Researcher: A loop glutamate, met by several binder side chains at once, marks this site on a cyclic 3',5'-adenosine monophosphate phosphodiesterase from unclassified Candidatus Bathyarchaeota. The binder is a nanobody.

The target, possibly a single domain: MIIAQISDMHCTSAPQFLRDKLTMAINEINRLNPDLVIIAGDITENGFKTEFEEAKRFIDQIECSQKIVTMGNHDSMYTGYMLFEEFFGPSSGILEIEKCRVVYVNTARPDKDEGRVGRDQIQFIKDSFAEDKLNILVMHHHLIPVPDTGLELAIVEDAGDVLKLLSKVNPDLVLSGHRHRPWSWKLNGINFLFSGAVSTIRLRGFFENSYNVIKIRDGRIKSKLKIVGGSLLDFDKLT

The starting design: DVQLQASGGGSVQAGGSLRLSCVASQNLAIFKKVGWYRQVPGSQRERVALINGPVIKYAGSVEGRFTISRDNAKNSIYLQMNNLKPEDSAVYYCRAMFYDMYWGQGTQVTVSS

Predicted complex (target, then binder):
């Protein structure tokens, strides 16, 4: 089982969007031939229709048929929170693939940078994991601070309630983006994995465009950081 | 491929105790989830106890009487069963789960009045 985790594409006409990096990342992902591609939000810079159209053109170049696209705070600006569903369908749901159950939720709010899960989605998470599956949670905003990003409190507003739930249901993997900084925590038996920004110049703490490669085999989850157009690194090298 | 070997079943009077053991043929530590399940003839297999990483859950009917534990150094899963009742009579199966999932063979527990 191979998962590619990308996030924070920030498609726009302005120079901060790195089209060549995104093209290169997609070509690398297609050569990898993953079983699942996760795009953990902020696919647009401003939530404009033309940006969603460009983002869809790039995402459609990903050959993997199993894709999850979540909404980020940039996608939810203006009418973007409605446009997202027109292009990509529901911003929350369940995908079963092989022996994995992937639950994805929308942490974005209309015209707000701050993320929130909310009580309905907390209940949805609680009801959606399965004992006989490897359980994965996907969201754009992160539950735990990402180091070297300058804003330690820029976490999901209801992170305490979500973490309380996760302490009881204990998923195997939690995937997020948002801070443009690749990082990993293993806390309380849960792997928290944060993707960097795949195609924007706005980077924090790690100044390369990157995405994560997750391999599940031989009873293990192995995660590596892929620099776009560059090396495959262990997360221990980020310290 | 992992084999699980369950043992420690037998006959006991109500109020008695038994300790079930399950030995994995390979590194048990790779399995985040381990559990004990039981089945009465004609019924579906039911969960008795589960370790899921740091989280431990029990069926309501056994909570306070049964204790699941694991010893990764011995590749072993245990079920301590105290204050046994006739309703606890079943075939008990151990299970180890992560991405791949394995069942042990059953061990019979019989509790007489």
């Amino acid at each position: 089982m191979i998962i590619a985790q990308i996030s924070d594409m920030h498609c726009t006409s302005a120079p901060q969007f790195l089209r060549d990096k995104l093209t290169m990342a997609i070509n690398e992902i297609n050569r990898l031939n993953p079983d699942l591609v996760i795009i953990a939000g902020d696919i647009t810079e401003n939530g404009f229709k033309t940006e969603f159209e460009e983002a869809k053109r790039f995402i459609d170049q990903i050959e993997c048929s199993q894709k999850i696209v979540t909404m980020g705070n940039h996608d939810s600006m203006y009418t973007g929170y409605m446009l997202f569903e027109e292009f990509f369908g529901p911003s929350s749901g369940i995908l079963e693939i092989e022996k994995c159950r992937v639950v994805y939720v929308n942490t974005a709010r209309p015209d707000k940078d701050e993320g929130r899960v909310g009580r309905d989605q907390i209940q949805f998470i609680k009801d959606s994991f399965a004992e006989d599956k490897l359980n994965i949670l996907v969201m754009h905003h992160h539950l735990i601070p990402v180091p070297d990003t300058g804003l330690e409190l820029a976490i999901v507003e209801d992170a305490g309630d979500v973490l309380k739930l996760l302490s009881k249901v204990n998923p195997d993997l939690v995937l997020s983006g948002h801070r443009h900084r690749p990082w990993s925590w293993k806390l309380n038996g849960i792997n928290f994995l944060f993707s960097g920004a795949v195609s924007t110049i706005r980077l924090r703490g790690f100044f390369e465009n990157s995405y994560n490669v997750i391999k599940i085999r031989d009873g293990r989850i192995k995660s590596k950081l892929k620099i776009v157009g560059g090396s495959l690194l262990d997360f221990d090298k980020l310290t | 491929d992992v084999q699980l070997q369950a043992s420690g079943g037998g006959s006991v009077q109500a109020g008695g105790s038994l300790r079930l053991s399950c030995v994995a043929s390979q590194n048990l530590a790779i399995f985040k989830k381990v559990g004990w399940y039981r089945q009465v003839p004609g019924s579906q297999r039911e969960r008795v106890a589960l370790i899921n990483g740091p989280v431990i859950k029990y069926a309501g009917s056994v909570e306070g009487r049964f204790t699941i534990s694991r010893d990764n150094a011995k590749n072993s899963i245990y079920l301590q069963m105290n204050n046994l009742k006739p309703e606890d009579s079943a075939v008990y199966y151990c299970r180890a789960m992560f991405y791949d999932m394995y069942w042990g063979q059953g061990t019979q527990v019989t509790v007489s009045s």

Modeller: That is target Glu131, which meets binder Lys33, Tyr37, Arg47 and Leu50. Numbering runs sequentially along each chain, without an antibody scheme. Every structure and effect described here is computed, not measured.

Researcher: With the starting design as the baseline, what does binder Lys33 to Glu do in CDR1?

Modeller: It brings a large predicted loss. Lys33 donates hydrogen bonds to the backbone of target Glu131 and Lys133. Glutamate cannot do that and adds negative charge near Glu131, which may be why the variant has no reliable placement.

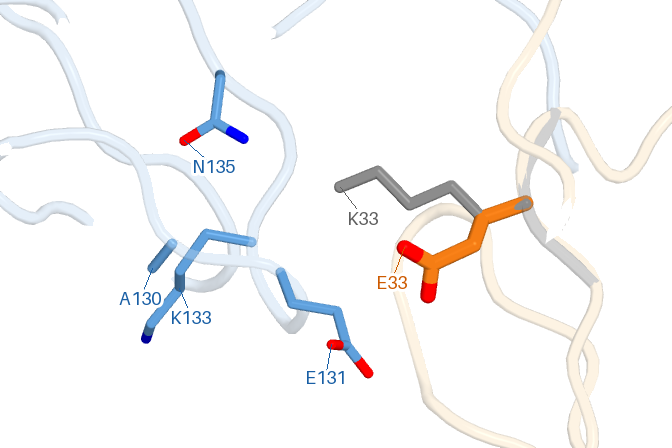
Binder Lys33 to Glu, overlaid on the baseline pose, with the old side chain gray, the new one orange and target residues, including Glu131 and Lys133, blue. Each close-up shows one of several predicted models, with close polar atoms joined by dashes; the text goes by what most predictions agree on, which may be fewer bonds.

Researcher: And its neighbour, Lys32 to His?

Modeller: That is predicted to be very harmful. Lys32 forms a salt bridge with target Asp172 and hydrogen bonds to Asn170 and the backbone of Asn170 and Pro171. The variant's docking is uncertain, plausibly because histidine is shorter and mostly neutral.

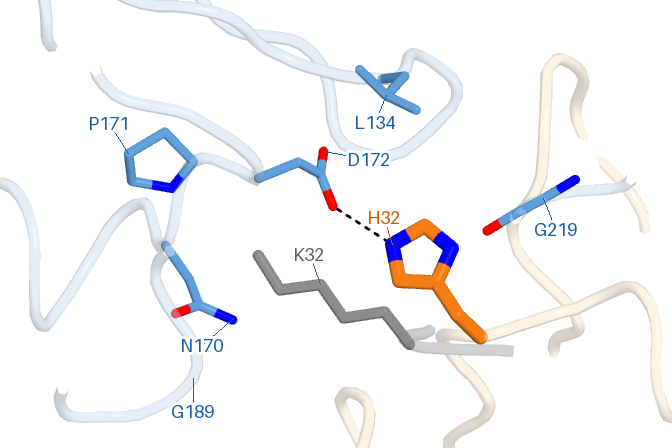
Binder Lys32 to His, with target Asn170, Pro171 and Asp172.

Researcher: What about Phe98 to Val in CDR3?

Modeller: The predicted loss is large. The ring rests against target Leu134, Gly219, Arg220 and Ile221. Valine probably cannot span that patch, and no convincing complex emerges.

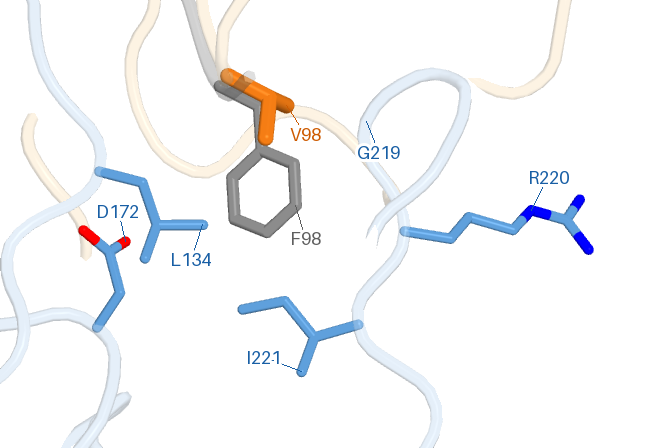
Binder Phe98 to Val, with target Leu134, Gly219, Arg220 and Ile221.

Researcher: How does Lys33 to Tyr fare?

Modeller: It is predicted to be very harmful, leaving the binding mode unresolved. Tyrosine is neutral, so repulsion alone cannot explain both results here. More likely, the target backbone at Glu131 and Lys133 favors lysine's flexible reach and charged amino group.

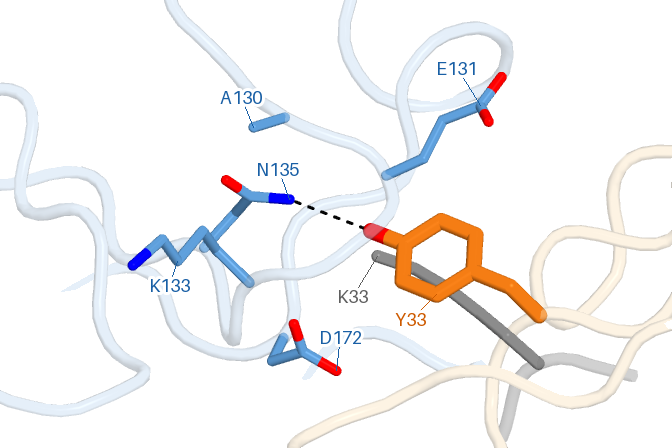
Binder Lys33 to Tyr, with target Glu131, Lys133 and Asp172.

Researcher: What follows from Asp100 to Arg in CDR3?

Modeller: A large predicted loss. Asp100 forms a salt bridge with target Lys99. Arginine puts a bulkier, positive group beside that lysine, a likely reason the nanobody cannot be placed with confidence.

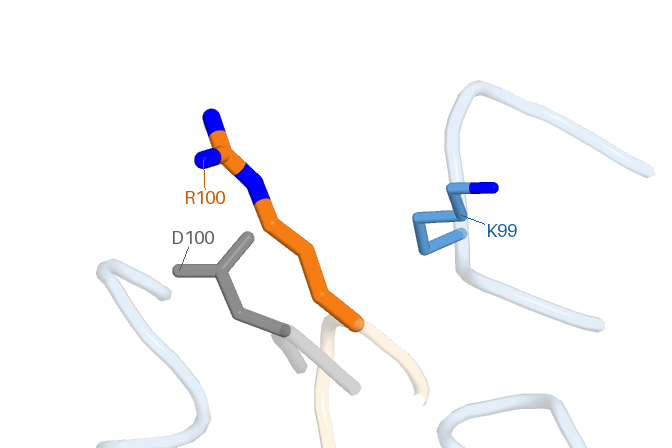
Binder Asp100 to Arg, with target Lys99.

Researcher: And Met101 to Arg, next along the loop?

Modeller: This change is predicted to be very harmful. Met101 lies against target Asp132 and Lys133. Arginine could in principle pair with the aspartate, but no dependable pose supports that; its charge or bulk may fit poorly.

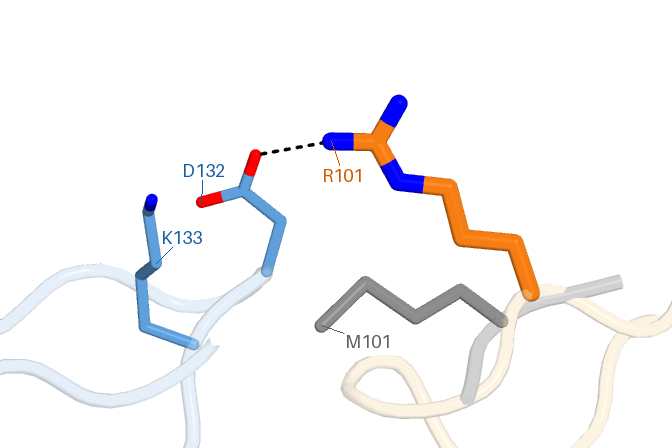
Binder Met101 to Arg, with target Asp132 and Lys133.

Researcher: In CDR2, what does Leu50 to Tyr do?

Modeller: It gives a predicted loss. Both side chains lean on target Glu131. The variant even adds a hydrogen bond from binder Asn52 to the target's Asn170 backbone, and brings binder Met97 against target Asp132 and Lys133. The contacts do not explain this result.

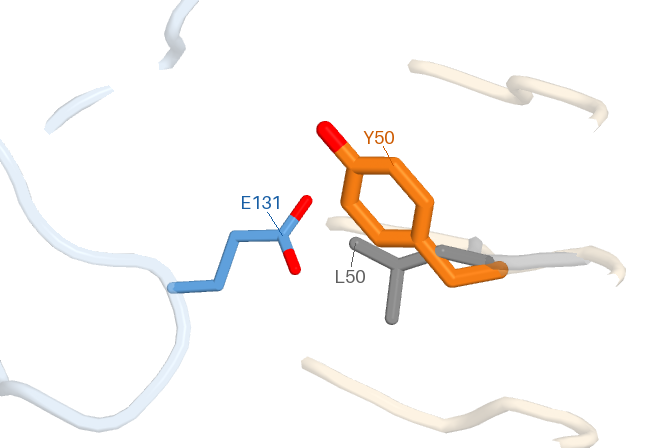
Binder Leu50 to Tyr, with target Glu131.

Researcher: What happens with Lys32 to Arg?

Modeller: There is a large predicted loss, with no trustworthy pose. Since histidine also loses, I infer that the niche formed by target Asn170, Pro171 and Asp172 suits lysine's length and compact tip. Positive charge alone seems insufficient.

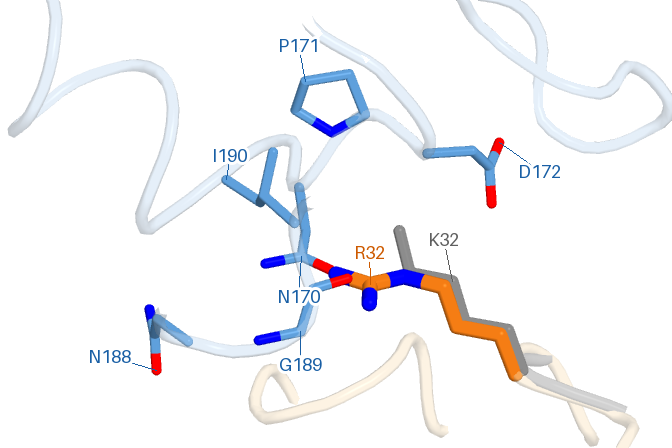
Binder Lys32 to Arg, overlaid on the baseline pose, with target Asn170, Pro171 and Asp172.

Researcher: How about Pro54 to Gln in CDR2?

Modeller: It is predicted to be very harmful. Pro54 nestles against target Asn170 and Asn188, whereas the variant has no settled position. The longer, flexible glutamine may lose that close fit.

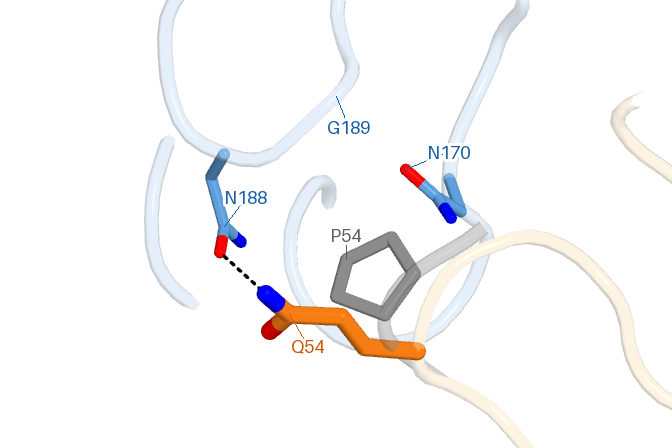
Binder Pro54 to Gln, with target Asn170, Asn188 and Gly189.

Researcher: And Pro54 to Ala?

Modeller: Again the predicted loss is large and the placement uncertain. A small replacement loses as a longer one does, suggesting that proline's ring matters, either by touching target Asn170 and Asn188 or by restraining the binder loop.

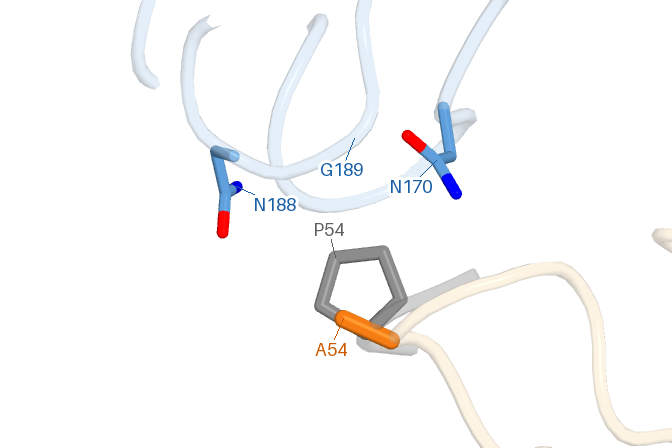
Binder Pro54 to Ala, with target Asn170, Asn188 and Gly189.

Researcher: What does the trial of Asp100 to Asn show?

Modeller: A predicted gain, and this becomes the baseline. The salt bridge to target Lys99 gives way to hydrogen bonds and packing with both Lys99 and Asp218, including a bond from Asn100's backbone to Asp218. A neutral amide probably suits a spot between opposite charges better than aspartate or arginine does. Elsewhere, binder Met97 gains contact with target Asp132 and Lys133, and binder Phe98 with Asp218, while binder Tyr99 leaves target Leu134.

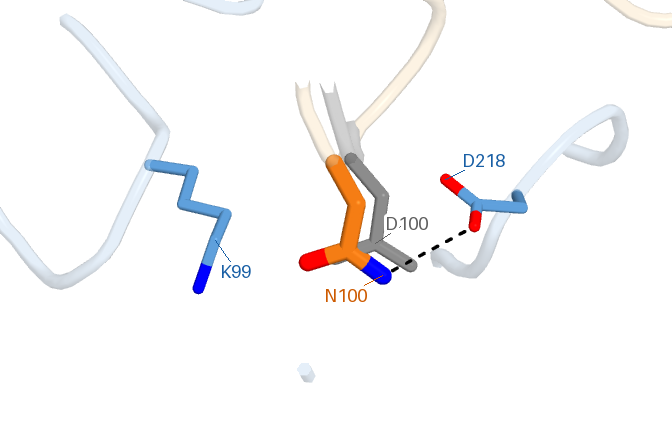
Binder Asp100 to Asn, with target Lys99 and Asp218.

Researcher: With Asn100 carried forward, what about Tyr99 to Leu?

Modeller: That is predicted to be very harmful. In this baseline, Tyr99 spreads across target Met1, Lys99, Ile216, Arg217 and Asp218, and its backbone hydrogen-bonds to Asp218. Leucine reaches only target Lys99, Leu134 and Ile216. Asp218 also loses binder Phe98's packing and Asn100's backbone bond, and binder Met97 parts from target Lys133. The broad ring may help seat the whole loop.

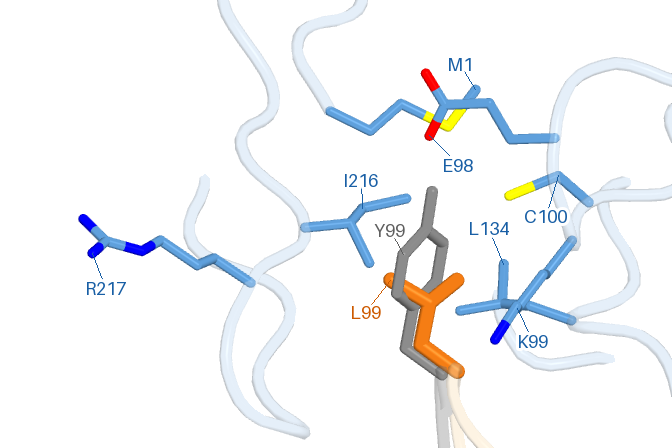
Binder Tyr99 to Leu, with target Met1, Lys99, Leu134, Ile216 and Arg217.

Researcher: How does Met101 to Arg fare on this baseline?

Modeller: It remains a large predicted loss, without a credible complex. Met101 now only grazes target Asp132, so lost contact hardly explains the size of the effect.

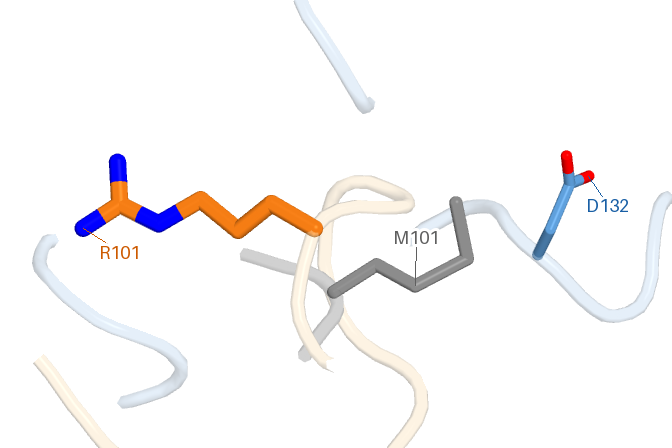
Binder Met101 to Arg, with target Asp132.

Researcher: And Leu50 to Ile?

Modeller: Isoleucine is predicted to be very harmful. Leu50 sits against target Glu131, while the variant cannot be reliably positioned. Together with the tyrosine result, this suggests that leucine's exact shape matters, beyond its hydrophobicity.

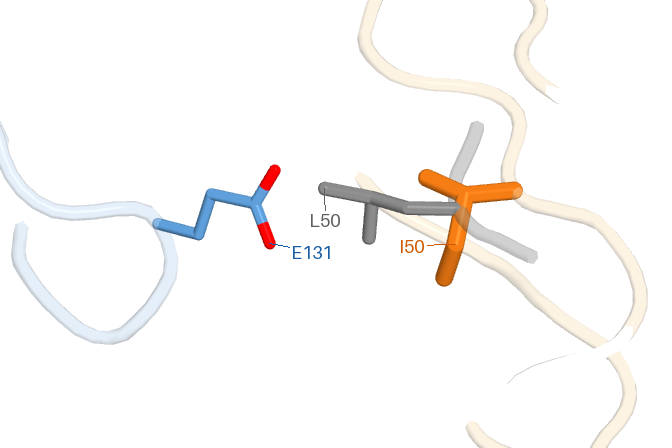
Binder Leu50 to Ile, with target Glu131.

Researcher: What comes of Tyr102 to Lys in CDR3?

Modeller: A large predicted loss. Tyr102 hydrogen-bonds to target Asp218 in the baseline. Lysine offers a complementary charge, yet the docking becomes doubtful. Perhaps the rigid ring holds its hydroxyl in place or supports the loop.

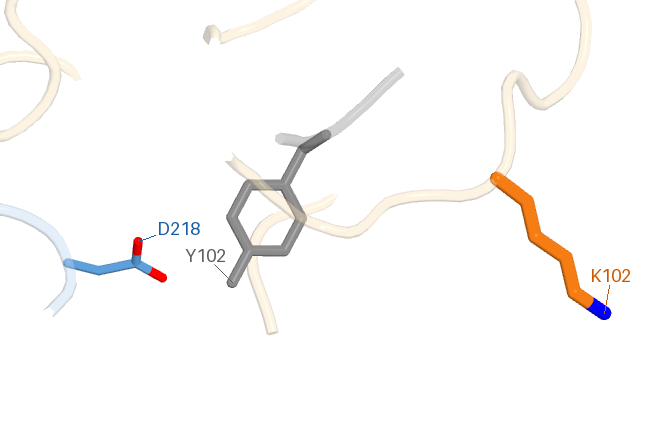
Binder Tyr102 to Lys, overlaid on the baseline pose, with target Asp218.

Researcher: What about Ile30 to Arg in CDR1?

Modeller: It is predicted to be helpful and joins Asn100 in the baseline. Ile30 touches target Gly219; arginine keeps that contact and adds a salt bridge to Asp218, the likely source of the gain. Binder Phe98 and Asn52 gain hydrogen bonds to the target backbone at Gly219 and Asn170 respectively, and binder Tyr99 returns to target Leu134. In exchange, Asp218 loses Phe98's packing and Tyr99's backbone bond, and Asn100 stops packing against target Lys99.

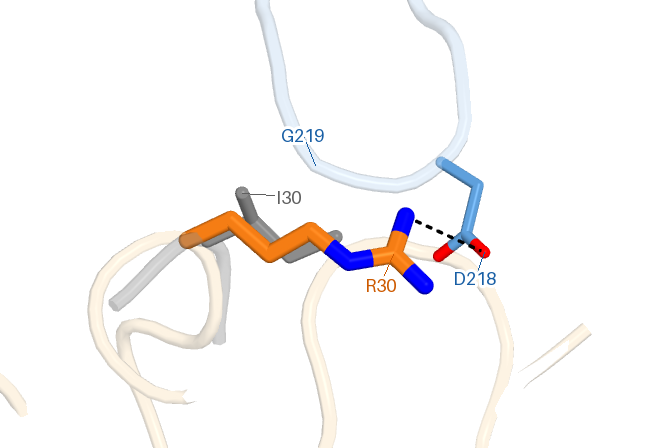
Binder Ile30 to Arg, with target Asp218 and Gly219.

Researcher: With Arg30 in place, what does Asn100 to Asp do?

Modeller: The reversal gives a predicted loss. It restores the salt bridge to target Lys99 and binder Tyr37's hydrogen bond to target Glu131. However, target Asp218 loses its contact with this position and its salt bridge to Arg30. Binder Phe98's backbone bond to target Gly219 also goes, as does binder Met97's contact with target Lys133. This fits the inference that negative charge is unwelcome near Asp218.

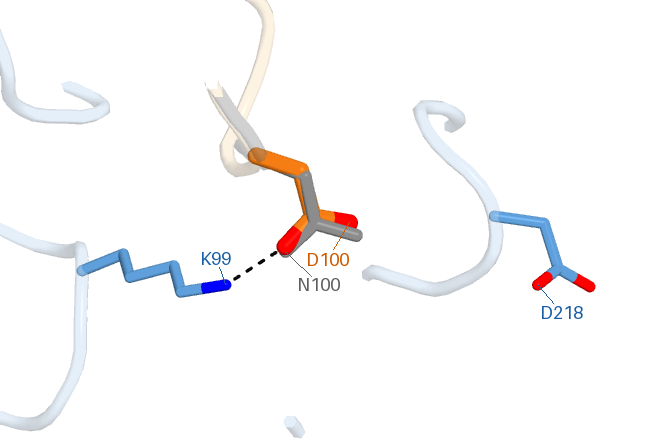
Binder Asn100 to Asp, with target Lys99 and Asp218.

Researcher: Which design comes out best overall?

Modeller: The one combining Ile30 to Arg with Asp100 to Asn. It shows a large predicted gain over the start, with moderate confidence in its modelled interface.

Its sequence: DVQLQASGGGSVQAGGSLRLSCVASQNLARFKKVGWYRQVPGSQRERVALINGPVIKYAGSVEGRFTISRDNAKNSIYLQMNNLKPEDSAVYYCRAMFYNMYWGQGTQVTVSS

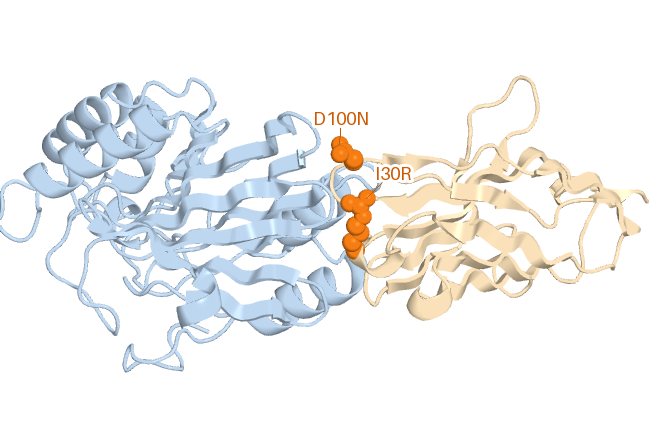
The whole final complex, with the target pale blue, the binder pale orange and the changed side chains, Arg30 and Asn100, as orange spheres.

Researcher: So what does this target want from a binder?

Modeller: The predictions favor lysine at binder positions 32 and 33, donating hydrogen bonds to the backbone of target loops, with Lys32 also pairing with target Asp172. In CDR2 they favor Leu50 against target Glu131 and Pro54 against target Asn170 and Asn188. Framework Arg47 forms a salt bridge with Glu131, though no trial tests it.

In CDR3 they favor aromatic rings at 98 and 99 over the patch around target Leu134, and methionine at 101. Around target Asp218, they favor arginine at binder position 30, a neutral amide at 100 and tyrosine at 102.

They disfavor either charge at 100, arginine at 101, lysine at 102 and smaller aliphatic replacements for the rings at 98 and 99. Even apparently conservative changes, Lys32 to Arg and Leu50 to Ile, bring large predicted losses, so shape appears to matter here alongside charge and hydrophobicity.